Designing a minibinder against a DUF2513 domain-containing protein

The target was a DUF2513 domain-containing protein from Alphaproteobacteria.

Target sequence: MKNDVELTKTILRKIRDRADTSPKELQIEGFDPELVARHVERLHDDGLIVGTRFRTYDSPADRVLVRDLTTDGHLFLNAIETGDVWARIKAALSPSEIGSISLRELGDIARELASKAIKKKMGLD

Starting binder sequence: NIQYRGSRKEMLALFDFLMNQYGVDPDDAKEIIEEVGPEKLKELRAKGKGNPTEEQRVRILKKYFKPEVLRRLAQ

Here is the predicted structure of the unmutated complex.
């Protein structure tokens, strides 16, 4: 469970920090490529990544030629990098809920929390 | 209906071939691979060398691809 969030952050950071948008598979040193592919496929399905998904006969996960983060992907990453947002999510959800929640649902929660945090910083609350 | 796929290495090589030699974006490359199949595209790759001109691209694509795909590539 912790590894999934840490890997998700690492994936999104790596895409954000790329020098260009050349479509290519993402590789993360120290992680199983199949695990990375499954996370990337889910992030693409949840609308956080811009890329082209394709199927193979020798990989269970669809592969993605990754180009960039979407607007929602940037907002998600900013949200989970913001101080206490992840801590608030963990406090609101039980361990079983965290293990079963989709990345789409988690992204929706993080975006709402990040929006509230931004408004508070700007004095718009 | 997906009946035909290549290995990961094969698919990546075909994407690279179509994007780099024919200037096809990755979404169009995906559609071509799914429509034509990896085997015909491997034959095309084996025949092609160098950087084809626009006219050579169109002639070769007309020989191997359906009209719907060709119309998208001509845009």
């Amino acid at each position: 469970m912790k590894n999934d969030v840490e890997l998700t952050k690492t994936i999104l950071r790596k895409i954000r920090d790329r020098a260009d948008t050349s479509p290519k598979e993402l590789q993360i040193e120290g992680f199983d490529p199949e695990l990375v592919a499954r996370h990337v496929e889910r992030l693409h399905d949840d609308g956080l990544i811009v890329g082209t998904r394709f199927r193979t006969y020798d990989s269970p996960a669809d592969r993605v030629l990754v180009r960039d983060l979407t607007t929602d992907g940037h907002l998600f990453l900013n949200a989970i990098e913001t101080g206490d947002v992840w801590a608030r999510i963990k406090a609101a959800l039980s361990p079983s809920e965290i293990g079963s929640i989709s990345l789409r649902e988690l992204g929706d929660i993080a975006r709402e929390l990040a929006s509230k945090a931004i408004k508070k910083k700007m004095g718009l609350d | 209906n997906i009946q035909y796929r290549g290995s990961r290495k094969e698919m990546l090589a075909l994407f690279d071939f179509l994007m780099n030699q024919y200037g096809v974006d990755p979404d169009d490359a995906k559609e071509i691979i799914e429509e034509v199949g990896p085997e015909k595209l491997k034959e095309l790759r084996a025949k092609g060398k160098g950087n084809p001109t626009e006219e050579q691209r169109v002639r070769i694509l007309k020989k191997y691809f359906k009209p719907e795909v060709l119309r998208r590539l001509a845009q």

All structures and binding effects described here were computed, and would need to be confirmed by experiment.

1. The first design made the binder replacements I2→D/M11→Y/L12→Y, and was predicted to diminish binding sharply. In the starting binder, M11 and L12 in helix 1 both lay against the target's F54, while I2, in the opening loop, touched the target's R55. The variant yielded no reliable bound structure. Two bulky tyrosines may have crowded F54, though their effect could not be separated from that of the aspartate.

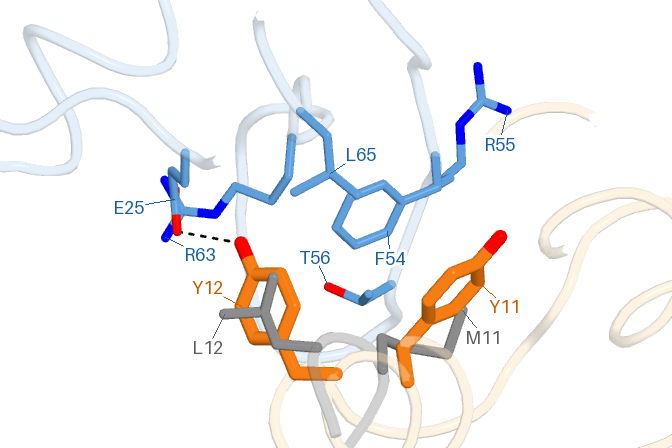
L12→Y/M11→Y near target E25, F54 and L65, with old side chains in gray, new ones in orange and target residues in blue. These views use one predicted model apiece and draw its polar contacts as dashes; the description keeps to bonds found in a majority of the models.

2. I2→D/R5→Y/F15→I, also made on the starting binder, was predicted to diminish binding greatly. The binder's F15, in helix 1, had reached across T52, F54 and L65 on the target's strands, and its loop residue R5 had rested on target R55 and T56. No dependable complex emerged. A shorter, branched isoleucine plausibly could not cover the surface that the flat phenylalanine ring had spanned.

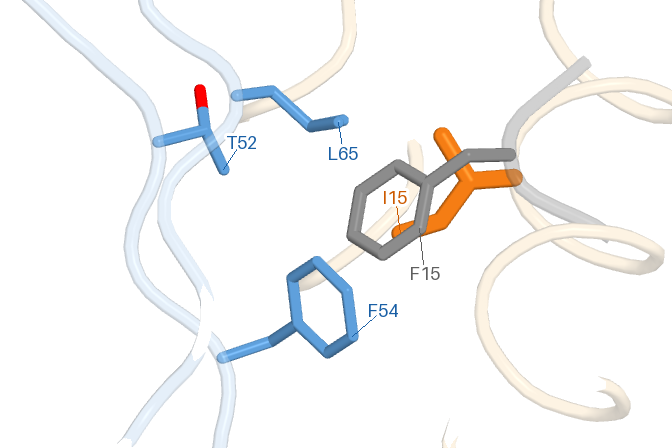
F15→I beside target T52, F54 and L65.

3. I2→S/G50→S/L73→R was predicted to boost binding, and this design became the current lead. Serine at binder position 2 gave up the contact with target R55, while positions 50, in a loop, and 73, in helix 3, had no lasting target contact before or after. The contacts therefore did not explain the gain. Trading two greasy side chains for polar ones may have suited the binder's own surface.

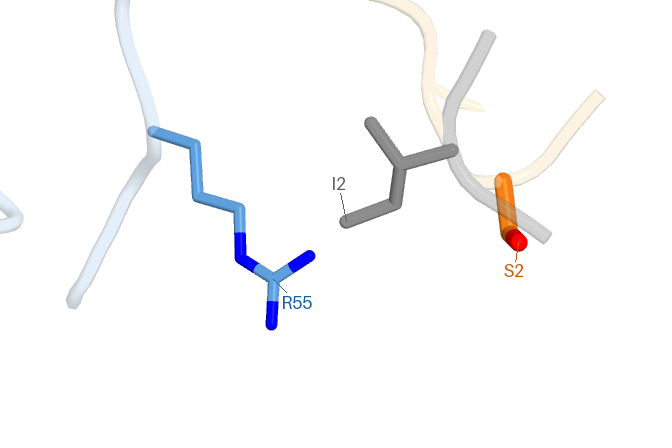
I2→S beside target R55.

4. With G6→L/A13→I/E55→K, predicted binding was essentially unchanged, so the current lead stayed. Binder position 6 kept its hydrogen bond to target Y57, a link between two backbones that needs no particular side chain. Binder positions 13 and 55 made no steady contact with the target. Nearby, the binder's R5 lost touch with target R55 and T56, while its R8 picked up T56.

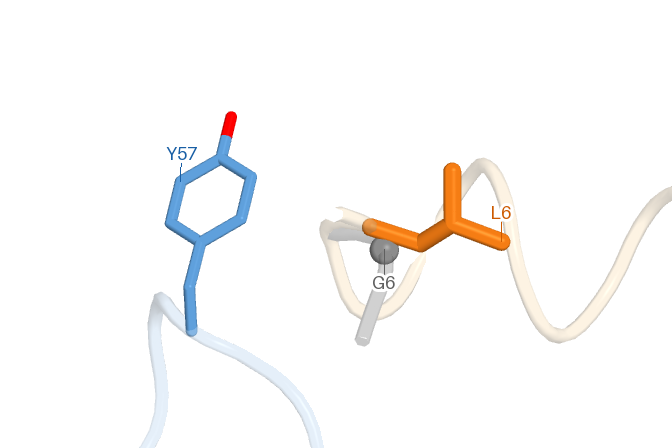
G6→L beside target Y57.

5. The replacements S7→T/L12→R/P26→E were predicted to diminish binding severely. In the current lead, binder S7 sat against target Y57, binder L12 against target E25 and F54, and binder P26, in helix 2, against target P23 and T52. The new design could not be placed with confidence. One likely difficulty was that two compact nonpolar contacts now carried charges, which are costly to remove from water.

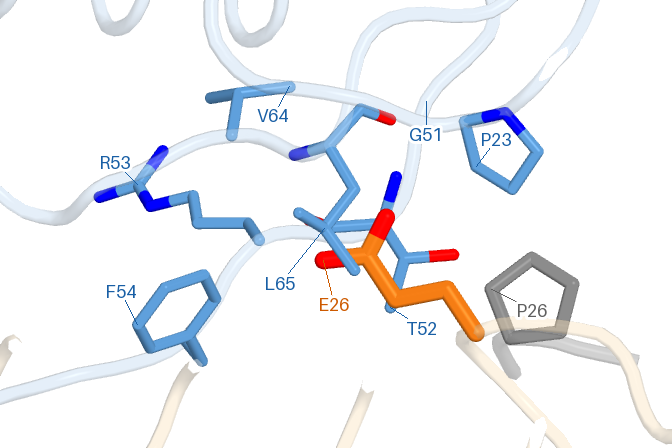
P26→E, laid onto the earlier design's pose, near target P23, G51 and T52.

6. For R5→E/M11→E/F15→L, the prediction was greatly diminished binding. Binder R5 lay close to the target's R55, so glutamate might have turned a repulsion into an attraction. However, the design also put a charge where binder M11 had met the ring of target F54, and shrank the neighbouring binder F15. With no trustworthy complex to inspect, damage to this hydrophobic cluster remained an inference.

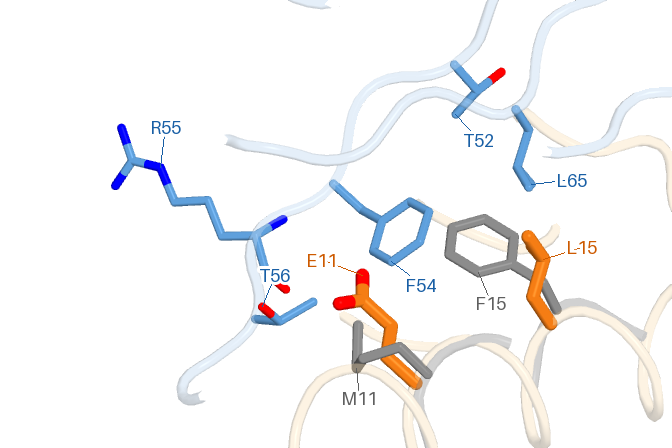
F15→L/M11→E, overlaid on the earlier design's pose, with target T52, F54 and L65.

7. R5→W/L12→I/M19→Q was predicted to diminish binding by a wide margin. The binder's W5 still touched target R55 but no longer T56, and its I12 kept target E25 but lost F54. Glutamine at binder position 19 met target P23, as methionine had. Thinner packing probably contributed, since isoleucine branches closer to the backbone than leucine and fills a different space, but no single replacement could be blamed.

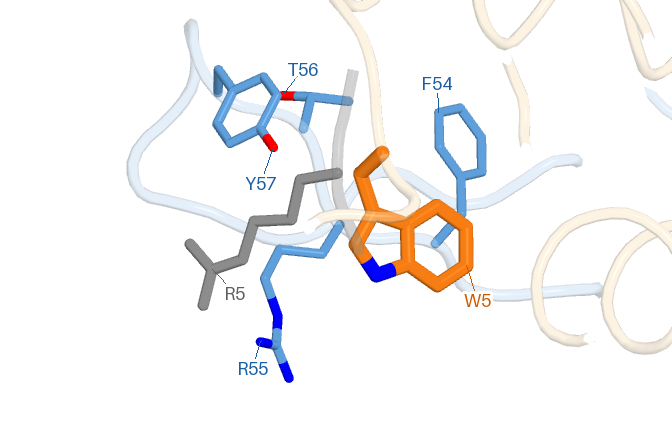
R5→W near target R55, T56 and Y57.

8. A design carrying R8→Y/M11→Q/L12→I in helix 1 was predicted to diminish binding. Binder Y8 exchanged arginine's salt bridge with target E25 for a hydrogen bond, and added packing against target F54, T56 and R63. Binder Q11 stayed on F54 and hydrogen-bonded to the backbone of target R55. This time binder I12 kept F54 and lost E25, and binder R5 slipped off T56. The added contacts may not have made up for the lost charge pair and a more polar neighbour for F54.

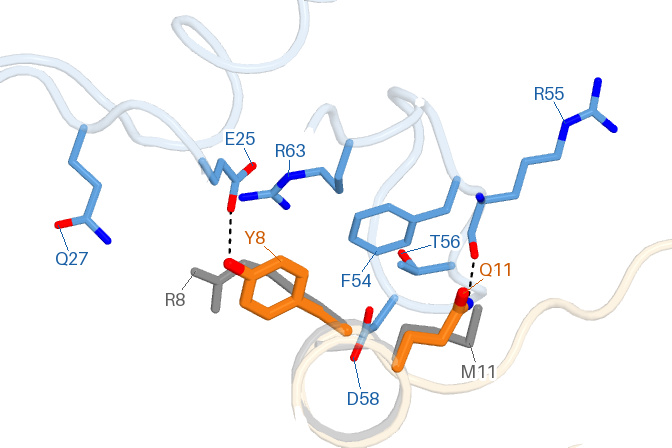
R8→Y/M11→Q among target E25, F54, R55, T56 and R63.

9. R5→Q/E10→D/F15→V was predicted to diminish binding steeply. Binder E10 had only grazed target Y57, whereas binder R5 had lain along the target's loop and binder F15 across its strands. The model found no convincing bound arrangement. Valine is much smaller than phenylalanine, and both valine and aspartate are relatively poor helix formers, so the packing and helix 1 itself may have suffered.

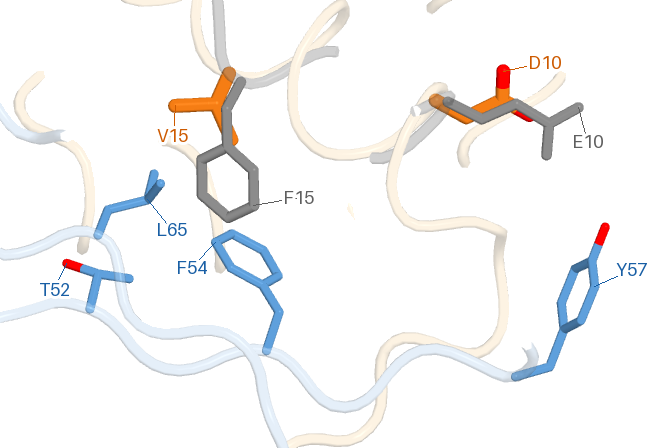
F15→V/E10→D with target T52, F54, Y57 and L65.

10. Binding was predicted to diminish markedly with G6→A/S7→I/P26→K, and the binder's position on the target became uncertain. Its residue 6 had already accepted leucine while keeping the backbone bond to target Y57, which made alanine an unlikely culprit. Suspicion fell instead on the branched I7, where serine had met Y57, or on the long, charged K26, where proline had fitted against target P23 and T52.

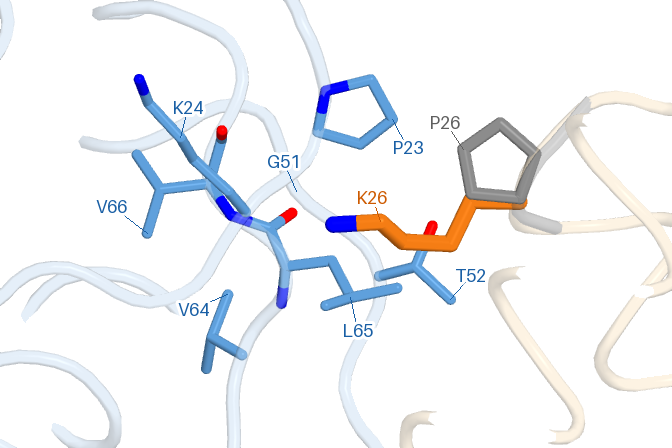
P26→K, laid onto the earlier design's pose, near target P23, K24 and T52.

11. Q3→A/R5→N/R8→A left predicted binding about level, and was not carried forward. Binder A8 lost the salt bridge to target E25, but also escaped the like charge of target R63, touched T56 and kept the backbone hydrogen bond to D58. Binder N5 stayed against target R55 and T56 and added a hydrogen bond to the backbone of Y57. Binder position 3 lost only a glancing contact. Either the salt bridge was worth little, or these gains balanced its loss.

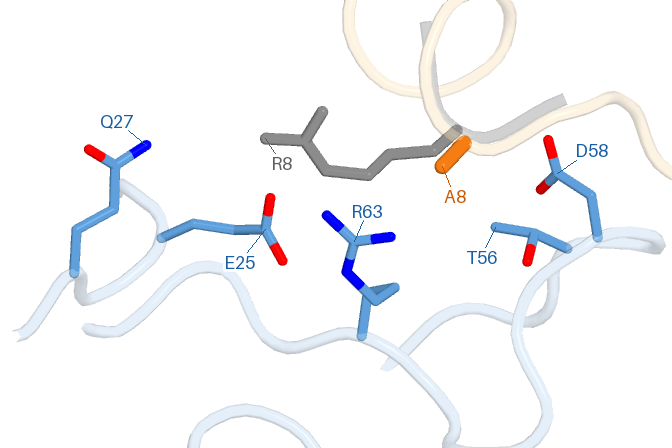
R8→A near target E25, T56, D58 and R63.

12. G6→L/A13→I/G37→V was predicted to boost binding, and all three replacements joined the current lead. Binder L6 retained the backbone bond to target Y57, while I13 in helix 1 and V37 in helix 2 made no persistent target contact. Design 4 had shared the first two replacements without a gain, suggesting that V37 helped or that K55 had masked a benefit. The contacts at these positions offered no explanation, although an effect on the binder's own fold was possible.

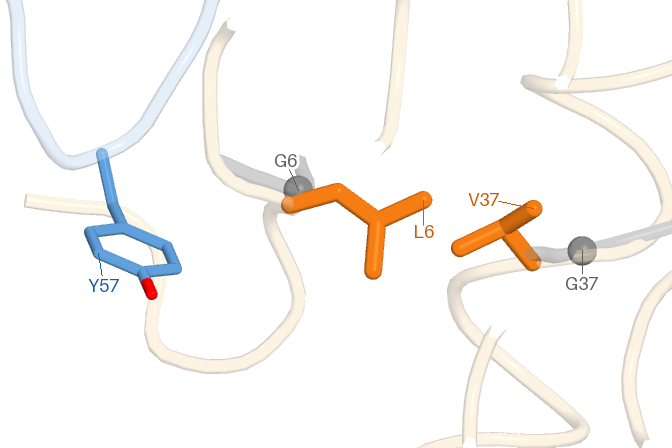
G6→L/G37→V, shown with target Y57.

13. Made on the current lead, M11→E/L12→A/F15→L was predicted to diminish binding drastically. All three of these helix 1 residues had pressed against target F54, with F15 also reaching target T52 and L65. No reliable complex was obtained. Charging one side chain and shrinking the other two probably dismantled the nonpolar cradle around the target's ring.

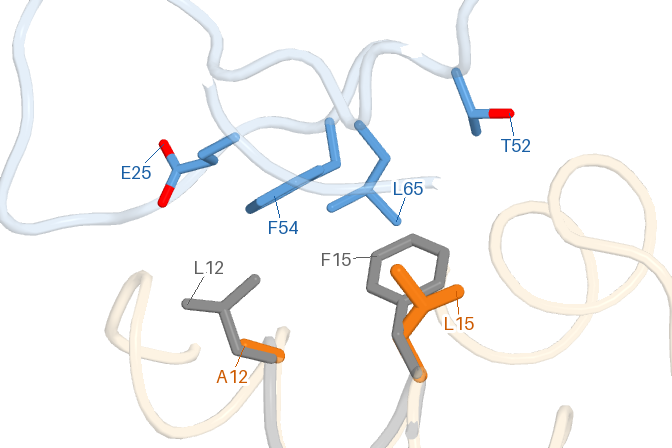
L12→A/F15→L, overlaid on the earlier design's pose, with target E25, T52, F54 and L65.

14. The combination R5→V/R8→M/P26→R was predicted to diminish binding heavily, leaving no well-defined complex. Methionine could not reproduce binder R8's salt bridge with target E25, but design 11 had managed without either arginine. That pointed tentatively to binder position 26, where a charged residue had again replaced the proline facing target P23 and T52.

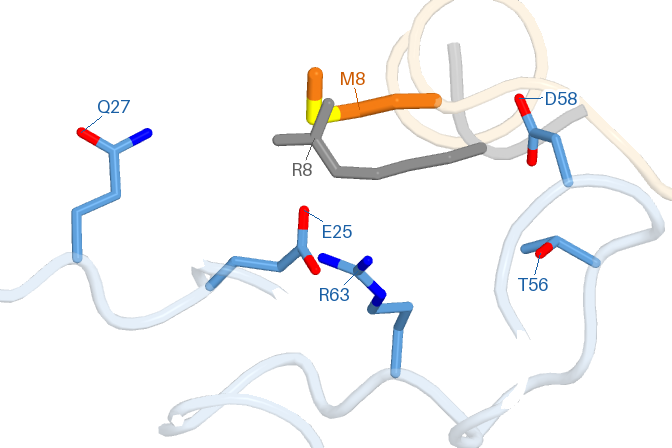
R8→M, laid onto the earlier design's pose, near target E25, D58 and R63.

15. E35→S/S50→G/R73→L made little difference to predicted binding, and the current lead was kept. None of these binder positions engaged the target steadily in either form. Two of the replacements undid parts of design 3, hinting that I2→S had mattered more there. Other residues also differed by now, however, so the comparison did not isolate it.

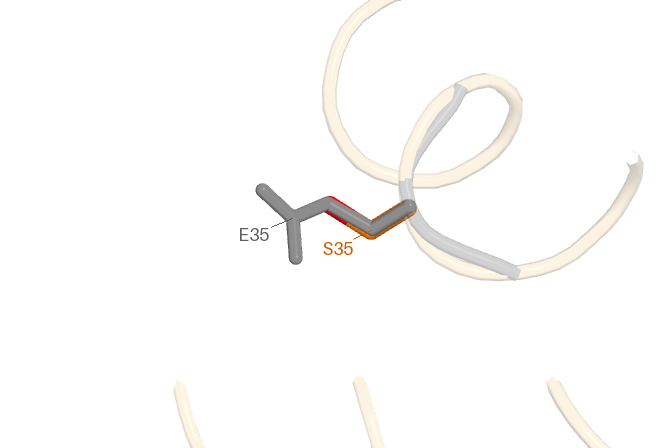
E35→S, with no target residue close enough to be drawn.

16. R5→Y/S7→Y/D27→R was predicted to diminish binding substantially. The loop tyrosines added contacts, with binder Y5 hydrogen-bonding to target R55 and binder Y7 reaching target D58 as well as Y57. In helix 2, however, R27 only brushed target T52, to which aspartate had made a hydrogen bond, and binder F15 also lost T52. A looser hold on this strand may have outweighed the additions at the loop.

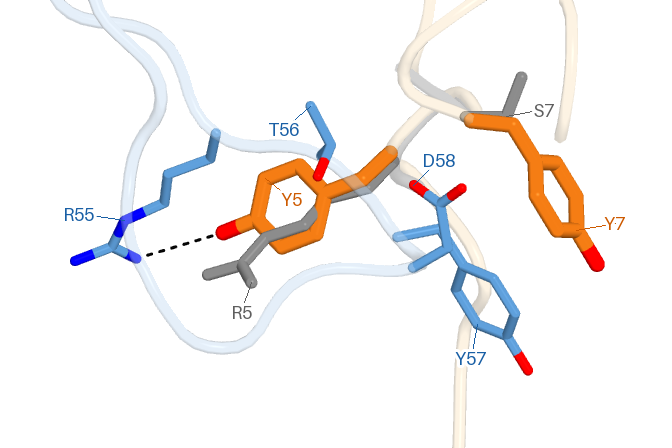
R5→Y/S7→Y along target R55, T56, Y57 and D58.

The best design overall was design 12, which carried I2→S/G6→L/A13→I/G37→V/G50→S/L73→R. It had a confidently modelled interface and was predicted to bind far better than the starting binder.

Final binder sequence: NSQYRLSRKEMLILFDFLMNQYGVDPDDAKEIIEEVVPEKLKELRAKGKSNPTEEQRVRILKKYFKPEVLRRRAQ

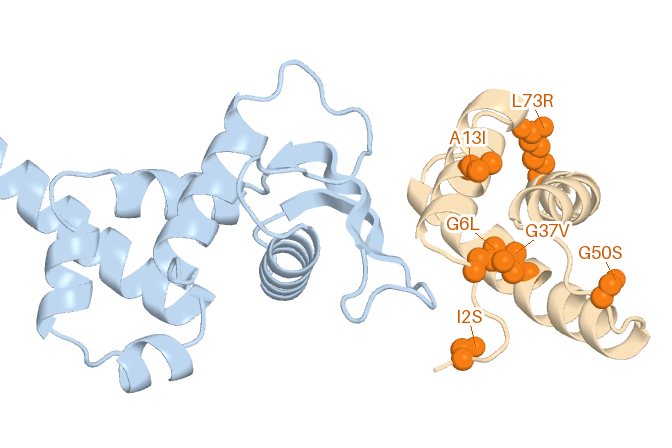
The whole final complex, with the target in pale blue, the binder in pale orange and the side chains that differ from the start as orange spheres.

The predictions favored a binder that covered the target's T52, F54 and L65 with well-fitted nonpolar side chains: M11 and L12 against F54, and an aromatic F15 across all three. Beside them, binder M19 and a compact P26 met target P23, binder D27 hydrogen-bonded to target T52, and binder K30 bonded to the backbone of target R53.

Along the target's loop, the favored designs kept backbone hydrogen bonds from binder position 6 to target Y57 and from binder position 8 to target D58, with a small serine between them. Position 6 accepted glycine or leucine, and the arginines at 5 and 8 could be exchanged together for asparagine and alanine. The predicted gains came from designs that preserved the central contacts and mostly altered positions outside the interface.

Because replacements came in groups, the cautions for individual positions remained inferences. The predictions favored avoiding a smaller side chain at binder position 15, a charge at 26, polar or reshaped residues at 11 and 12, extra bulk at 7, and any added loop contacts that came at the expense of the hold on target T52.